Researcher: The surface in question belongs to L-2-amino-thiazoline-4-carboxylic acid hydrolase from Bacillota, where a 90-residue minibinder covers a long loop, neighbouring helices and a stretch near the N-terminus.

The target is: MGKIRSTDEPVGRMAKLMAELHYFMAKEMIDRLGEEKGKEAVRAAITKFGEARAEVMLEEAKEKGLEINAETFSKIKDMPSISWEKDPDNPCDMTYCPMHDMWEQLEAEDIGALYCEIDAVLYNKFNLDFQRPLCKTNGDRCCRFIVKDRK

The starting binder is: GELLDEEDEEDLTDAQKYLRRMKRQAVWLYNPYVKLMAEPGSPAQSPKQKERTEKLKEYIEKLEDGTITEEDADELLELIDVMEFRLITE

Co-folded model of the target and the binder:
């Protein structure tokens, strides 16, 4: 069982609980359906969740009369980034993620990686090009994000 | 951060932990923007980005001297998200 430290601030604490919820739900689906079918079901759930989040964000952008682009995404995104840490010399490189921290403690980074696919769902719905060539869930030192307005 | 001052861990309120984290994040974000502003042709030299960088500095100072209001903290949270995201989209 992963641990949430008493020094965690509320955003980081909730991010770790969200990661833990994903782990238990995904593991149970994989255990009951088998590796291939279980992961397919998890990915479907993550996709639906990402679509639901994106729809709320797009509705807010519409209500505020904002253009659908990277700047708008940064203003209305539904999860604050304060609990994540970046490399001060390479700001595209996320060196700490509280969700990954939880999955690492649970020895379940491969299951955690399925949740991270939600980023592509969100960015695509916001008409943004997205790549993540480095991923902490794959053993890399950081997650490297490349996000661009789609032409 | 993983290594925090052990004497202070259980005495901090959630609000104090939140503000401490916001300051840490704001400083990490401020430093690369200051560095980029010194580079010829950097997008950080645009009037909009200069305004954001100066506002970020203002909030860091308010955090340091304890004068930050709840309204300031709400604005800082949005500013952090905007400035962080702009770094990864450039």
């Amino acid at each position: 069982m992963g641990k949430i430290r008493s020094t965690d601030e509320p955003v980081g604490r909730m991010a770790k609980l969200m990661a833990e919820l994903h782990y238990f739900m995904a593991k149970e689906m994989i255990d009951r359906l088998g590796e291939e079918k279980g992961k397919e079901a998890v990915r479907a759930a993550i996709t639906k969740f990402g679509e639901a989040r994106a729809e709320v964000m797009l509705e807010e952008a519409k209500e505020k009369g904002l253009e659908i682009n990277a700047e708008t995404f940064s203003k209305i995104k539904d999860m604050p980034s304060i609990s994540w840490e970046k490399d001060p010399d390479n700001p595209c490189d996320m060196t700490y993620c509280p969700m990954h921290d939880m999955w690492e403690q649970l020895e379940a980074e491969d299951i955690g990686a399925l949740y991270c696919e939600i980023d592509a769902v969100l960015y695509n719905k916001f008409n943004l090009d997205f790549q993540r060539p480095l991923c902490k869930t794959n053993g890399d030192r950081c997650c490297r994000f490349i996000v661009k307005d789609r032409k | 951060g993983e290594l925090l001052d052990e004497e202070d861990e259980e005495d901090l309120t959630d609000a104090q932990k939140y503000l401490r984290r916001m300051k840490r994040q704001a400083v990490w974000l401020y430093n690369p923007y200051v560095k980029l502003m010194a580079e010829p042709g950097s997008p950080a030299q645009s009037p909009k980005q200069k305004e954001r960088t100066e506002k970020l500095k203002e909030y860091i100072e308010k955090l340091e001297d304890g004068t930050i209001t709840e309204e300031d903290a709400d604005e800082l949270l949005e500013l952090i998200d905007v400035m962080e995201f702009r770094l990864i989209t450039e």

Modeller: Every structure and outcome here is computed, not measured. Each round mutates the best binder so far, the template, and is compared with it.

Researcher: Does D81E+E84D raise, lower or preserve binding?

Modeller: It raises predicted binding. In the binder's third helix, the longer Glu81 keeps its salt bridge to target Lys77 and hydrogen bonds to Ser81, and adds packing against Pro80. Asp84 retains the bridge to target Lys86. Neither can be credited alone, and both enter the template.

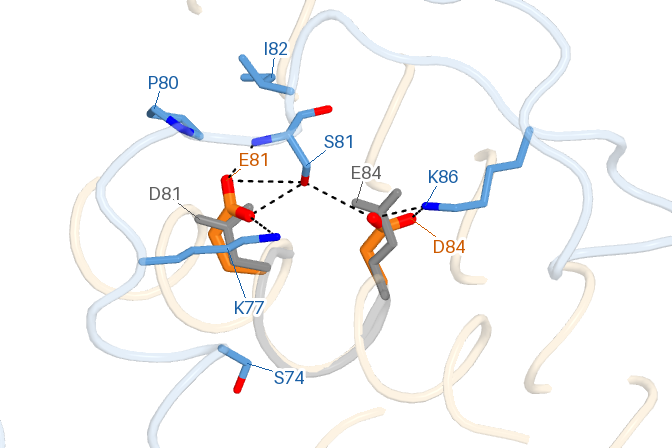
D81E+E84D near target Lys77, Ser81 and Lys86, with old side chains gray, new ones orange and target residues blue. The close-ups each come from a single predicted structure, whose polar contacts are dashed; the text goes by what most predictions agree on, which may be fewer bonds.

Researcher: Is Q25K a help, a hindrance or neither?

Modeller: A predicted help, so it stays. In the first helix, Lys25 touches target Ile82 and bonds to the Trp84 backbone, as glutamine did, but loses a bond to Ile82. Its charge may suit nearby target Glu85, though no salt bridge appears.

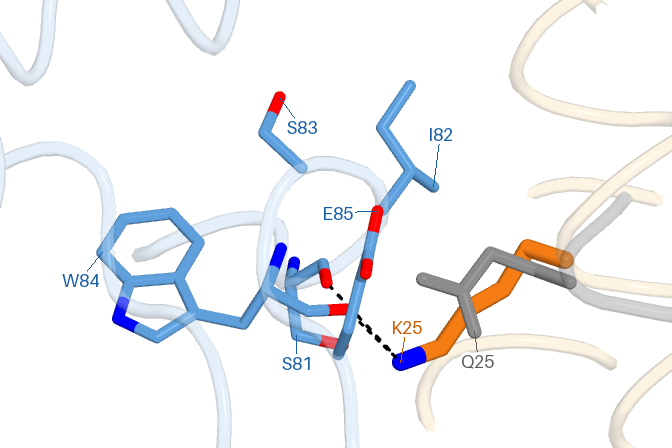
Q25K beside target Ile82, Trp84 and Glu85.

Researcher: Does V82W+I88E at least match the template?

Modeller: No, it is predicted to fall far short, with no reliable placement on the target. Binder Val82 lay against target Ser74 and Lys75, and Ile88 against Lys86 and Cys92. Tryptophan may crowd the first site, or glutamate may be too polar for the second.

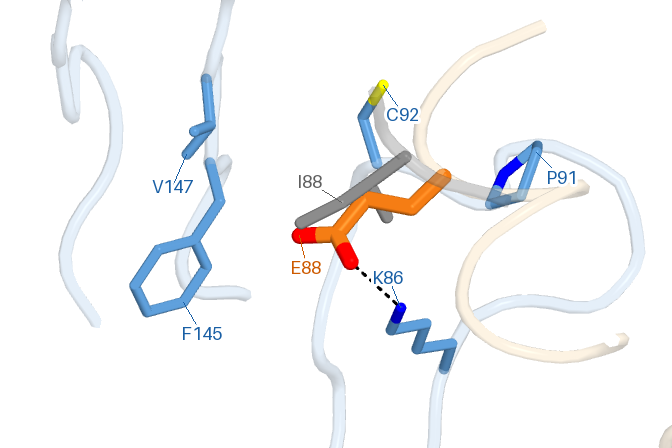
I88E near target Lys86, Cys92 and Phe145.

Researcher: Does P32V+L87F make the binder stickier?

Modeller: Much stickier in the model, and both are kept. Binder Pro32 had no consistent contact, whereas Val32 meets target Pro88 and Pro91. Phe87 takes over leucine's contact with Pro91. Nonpolar cover for these proline rings plausibly helps, though the two contributions cannot be separated.

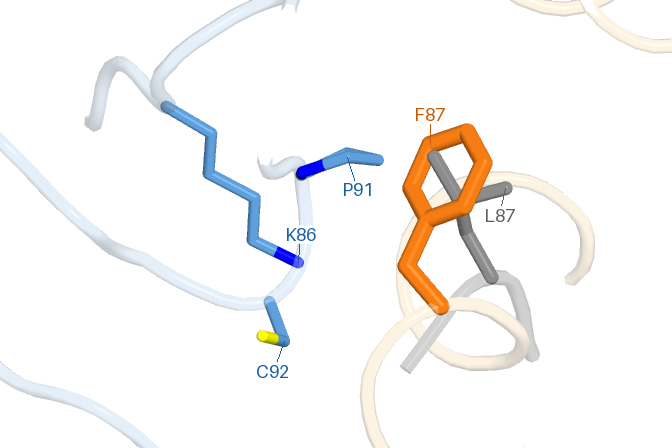
L87F beside target Pro91.

Researcher: Would Y18W+K35F loosen the hold?

Modeller: Yes, the predicted hold is far looser, and the binding position becomes uncertain. Binder Tyr18 fitted against target Pro10, Val11 and Ile82, where tryptophan may be too large. Phe35 also cannot replace lysine's salt bridge to target Asp89.

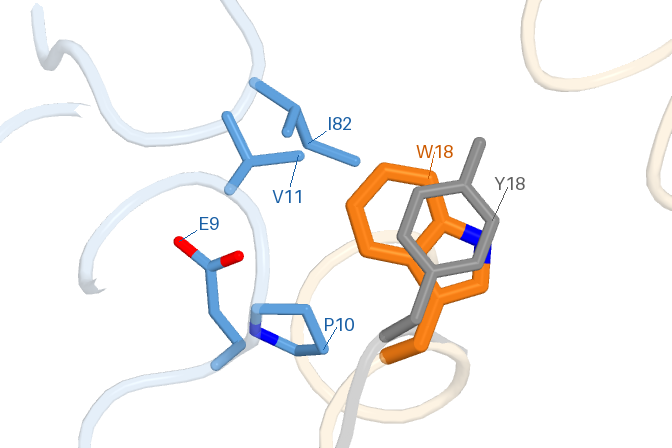
Y18W among target Pro10, Val11 and Ile82.

Researcher: Is D14N+L77M+D84E likely to hurt?

Modeller: Yes, the prediction worsens. Binder Asn14 trades a salt bridge with target Arg13 for a hydrogen bond. Met77 settles against target Ile82, which leucine only grazed, while Glu84 keeps the Lys86 bridge but loses a backbone bond there. Either lost interaction could contribute.

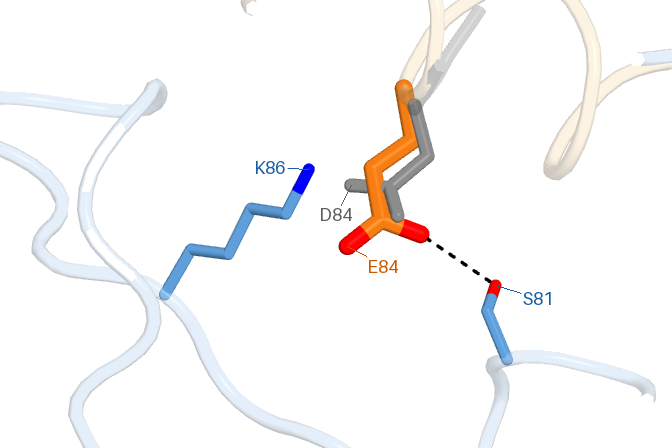
D84E near target Ser81 and Lys86.

Researcher: What does E10A+E78D+I88W do to binding?

Modeller: It roughly preserves predicted binding, so the template stands. Binder Ala10 and Asp78 give up most or all contact with target Thr7 and Lys75, respectively. Trp88 keeps isoleucine's contacts with target Cys92, Phe145 and Val147 and adds Lys86 and Met94. There seems to be room for bulk, though gains and losses may cancel.

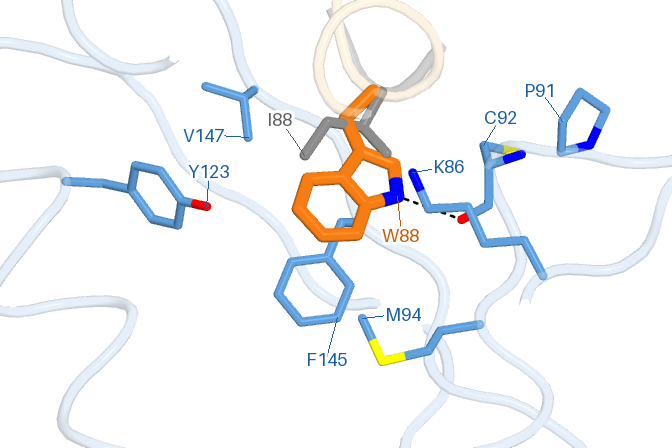
I88W among target Cys92, Met94, Phe145 and Val147.

Researcher: What is your verdict on E9K+K17H?

Modeller: Neither help nor hindrance, as modelled. The binder's loop residue 9 lets go of target Thr7. His17 loses lysine's bond to the target's Ser6 backbone but eases a like-charge approach to Arg13. Those hydrogen bonds look dispensable in this combination.

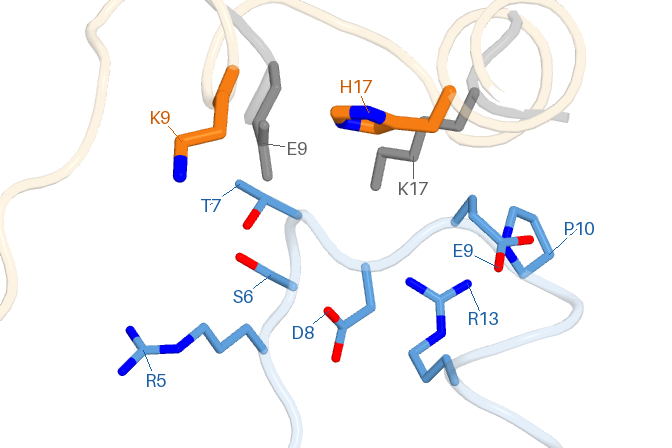
E9K+K17H near target Ser6, Thr7 and Arg13.

Researcher: Does D8P+W28F clear the template's bar?

Modeller: It matches it in the prediction, without replacing it. Binder position 8 has no lasting contact either way. Phe28 touches target Lys86 and Pro88, as tryptophan did, plus Asp87, so a smaller ring seems sufficient.

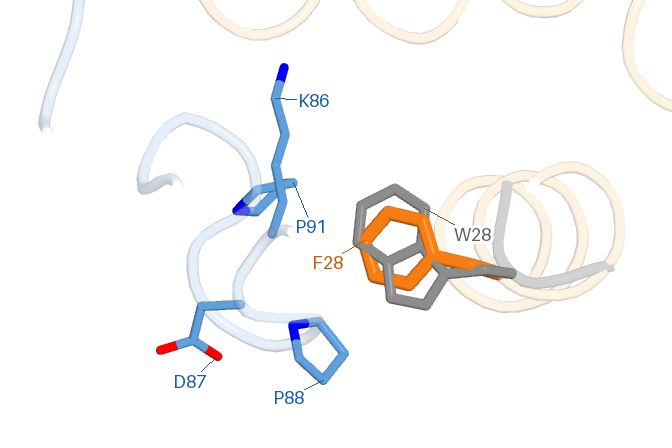
W28F against target Lys86, Asp87 and Pro88.

Researcher: Is R21W+F85Q any stickier?

Modeller: No, it is predicted to be far less sticky, with no dependable complex. Binder Arg21 lay along target Glu9, Ile82 and Ser83 and paired with Glu85. Binder Phe85 nestled among target Ala70, Phe73, Ser74 and Tyr123. A charge pair and an aromatic fit go together, so either could be responsible.

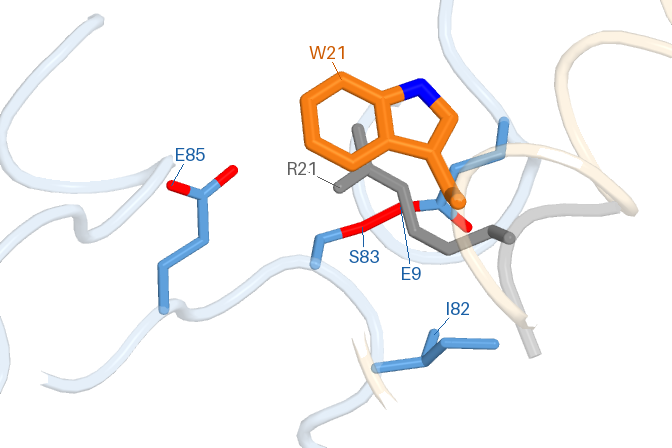
R21W near target Glu9, Ile82, Ser83 and Glu85.

Researcher: Would K35R weaken the grip?

Modeller: No, the computed grip is about unchanged, and lysine stays. Binder Arg35 bonds to the backbone of target Pro88 instead of pairing with Asp89, suggesting that this salt bridge is replaceable.

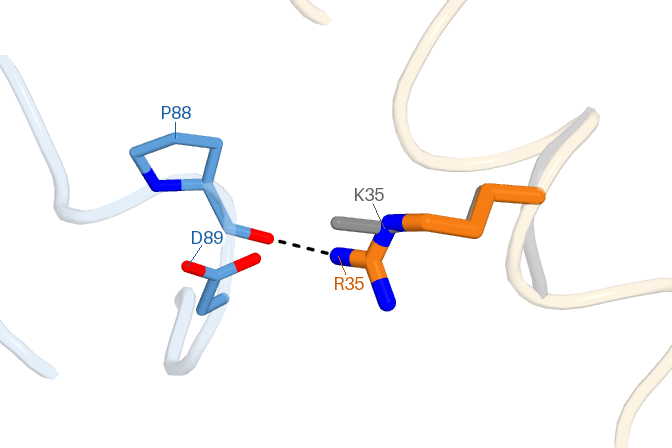
K35R beside target Pro88 and Asp89.

Researcher: Does E9F+T89K harm the interaction?

Modeller: Yes, severely in the prediction. Binder Phe9 still touches target Thr7, without the hydrogen bond. Lys89 loses threonine's contact with target Val147, and binder Ile88 loses its backbone bond to that strand residue and its contacts with Cys92 and Phe145. Since position 9 tolerated lysine, I suspect the disturbed binder tail.

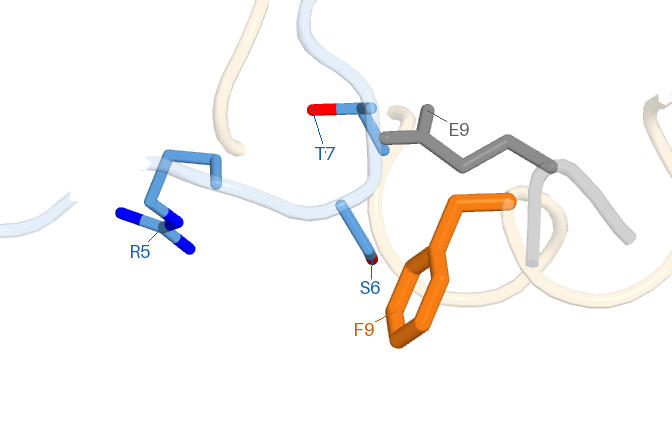
E9F near target Ser6 and Thr7.

Researcher: Which way does Y18V move binding?

Modeller: It lowers predicted binding sharply. Binder Val18 reaches only target Pro10, leaving Val11 and Ile82. Tyrosine's ring apparently spans two target segments that valine is too short to join. Given the round with tryptophan, more bulk is no assured remedy either.

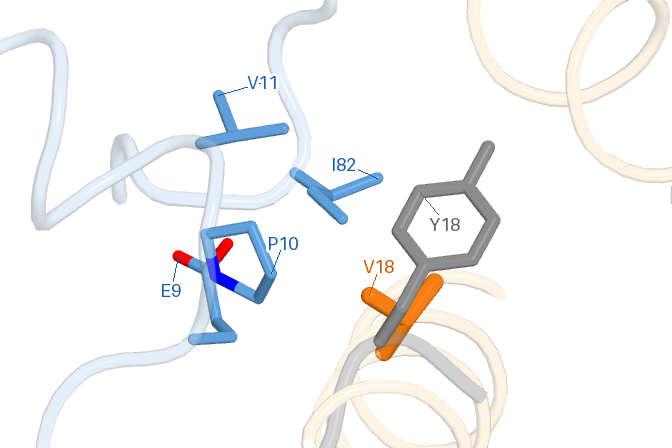
Y18V near target Pro10, Val11 and Ile82.

Researcher: Does D14S+K35M+F87Q help or hinder?

Modeller: It is a large predicted hindrance, leaving no trustworthy bound arrangement. The binder gives up the charges that paired with target Arg13 and Asp89, and its ring against Pro91 becomes a polar amide. The damage cannot be assigned to one mutation.

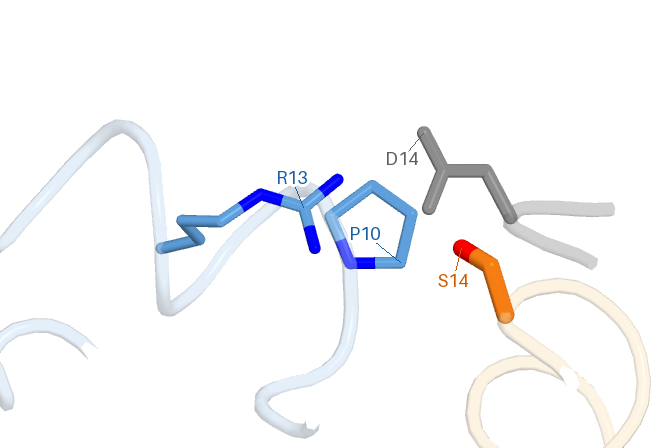
D14S beside target Pro10 and Arg13.

Researcher: Is I80V at least as good as the template?

Modeller: It is predicted to be about equal, and is not adopted. Either side chain at binder position 80 only brushes target Ile82, so removing a methyl group presumably costs little.

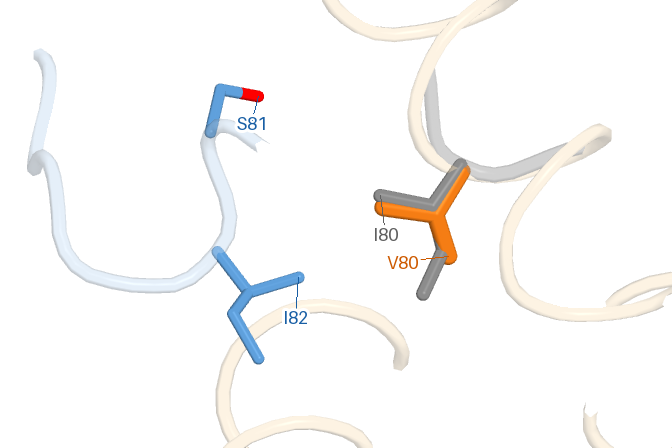
I80V near target Ser81 and Ile82.

Researcher: Does F85L stick better?

Modeller: No, far worse in the model. Binder Leu85 leaves the pocket of target Ala70, Phe73, Ser74 and Tyr123 and merely skims Lys86 and Cys92. Binder Arg86 also approaches the like-charged target Lys77 and Lys86. Being hydrophobic is apparently insufficient, and the pocket probably needs a ring's size and shape.

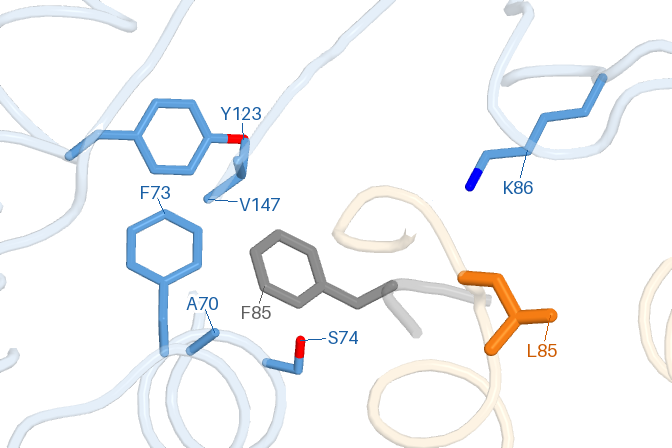
F85L near target Ala70, Phe73, Ser74 and Tyr123.

Researcher: Would W28F+E78I+E81N loosen the hold?

Modeller: No, it tightens the predicted hold and becomes the template. Binder Phe28 again adds target Asp87, while Ile78 makes less contact with Lys75 than glutamate did. Asn81 loses the salt bridge to target Lys77 and the Pro80 contact but keeps its bonds to Ser81. W28F made little difference alongside D8P, which hints at the other two, but the contacts do not explain the gain.

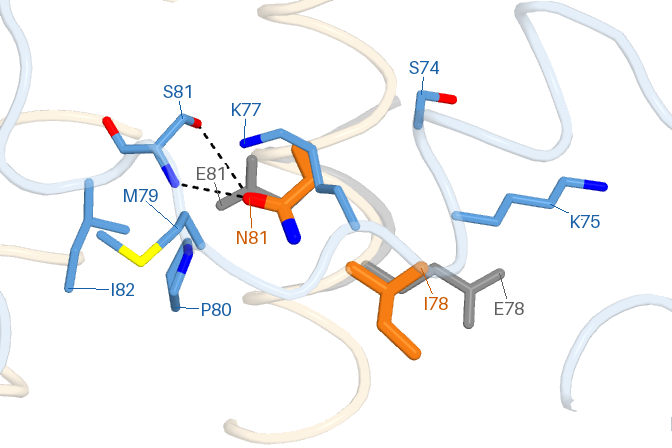
E78I+E81N near target Lys75, Lys77 and Ser81.

Researcher: Is E10D+F85Y+F87Y likely to hurt?

Modeller: Yes, it is predicted to hurt. Binder Asp10 grazes target Thr7 as before, and Tyr87 stays on Pro91. Tyr85 remains in the pocket but loses target Val147. The added hydroxyls may suit these largely nonpolar sites poorly, though neither is tested alone.

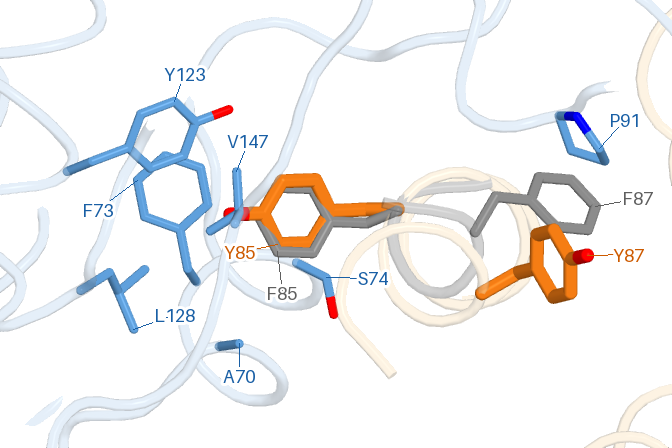
F85Y+F87Y near target Phe73, Pro91, Tyr123 and Val147.

Researcher: Which design comes out best overall?

Modeller: The one carrying Q25K+W28F+P32V+E78I+D81N+E84D+L87F relative to the start. It is predicted to bind far better than the starting design, with a confidently modelled interface.

Its sequence is: GELLDEEDEEDLTDAQKYLRRMKRKAVFLYNVYVKLMAEPGSPAQSPKQKERTEKLKEYIEKLEDGTITEEDADELLILINVMDFRFITE

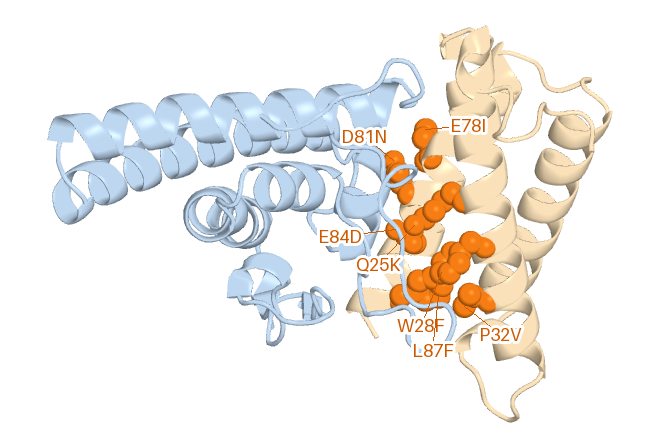
The final complex, with the target pale blue, the binder pale orange and side chains that differ from the start as orange spheres.

Researcher: What does this target want from a binder?

Modeller: Most clearly, the predictions favor two well-fitted rings on the binder: Tyr18 spanning target Pro10, Val11 and Ile82, and Phe85 in the pocket by target Phe73 and Tyr123. With less direct evidence, they favor nonpolar Val32 and Phe87 over the target's loop prolines, and a hydrophobic residue 88 with Thr89 holding the tail against target Val147.

Around these, the favored binder has Asp14 facing target Arg13, Arg21 facing Glu85, Lys25 at the Trp84 backbone and Asp84 facing Lys86. Binder position 81 seems to need no charge when it keeps its hydrogen bonds to target Ser81. The predictions argue against shrinking either key ring and, more tentatively, against polar groups at binder positions 85, 87 and 88, lysine at 89, or tryptophan at 18, 21 and 82.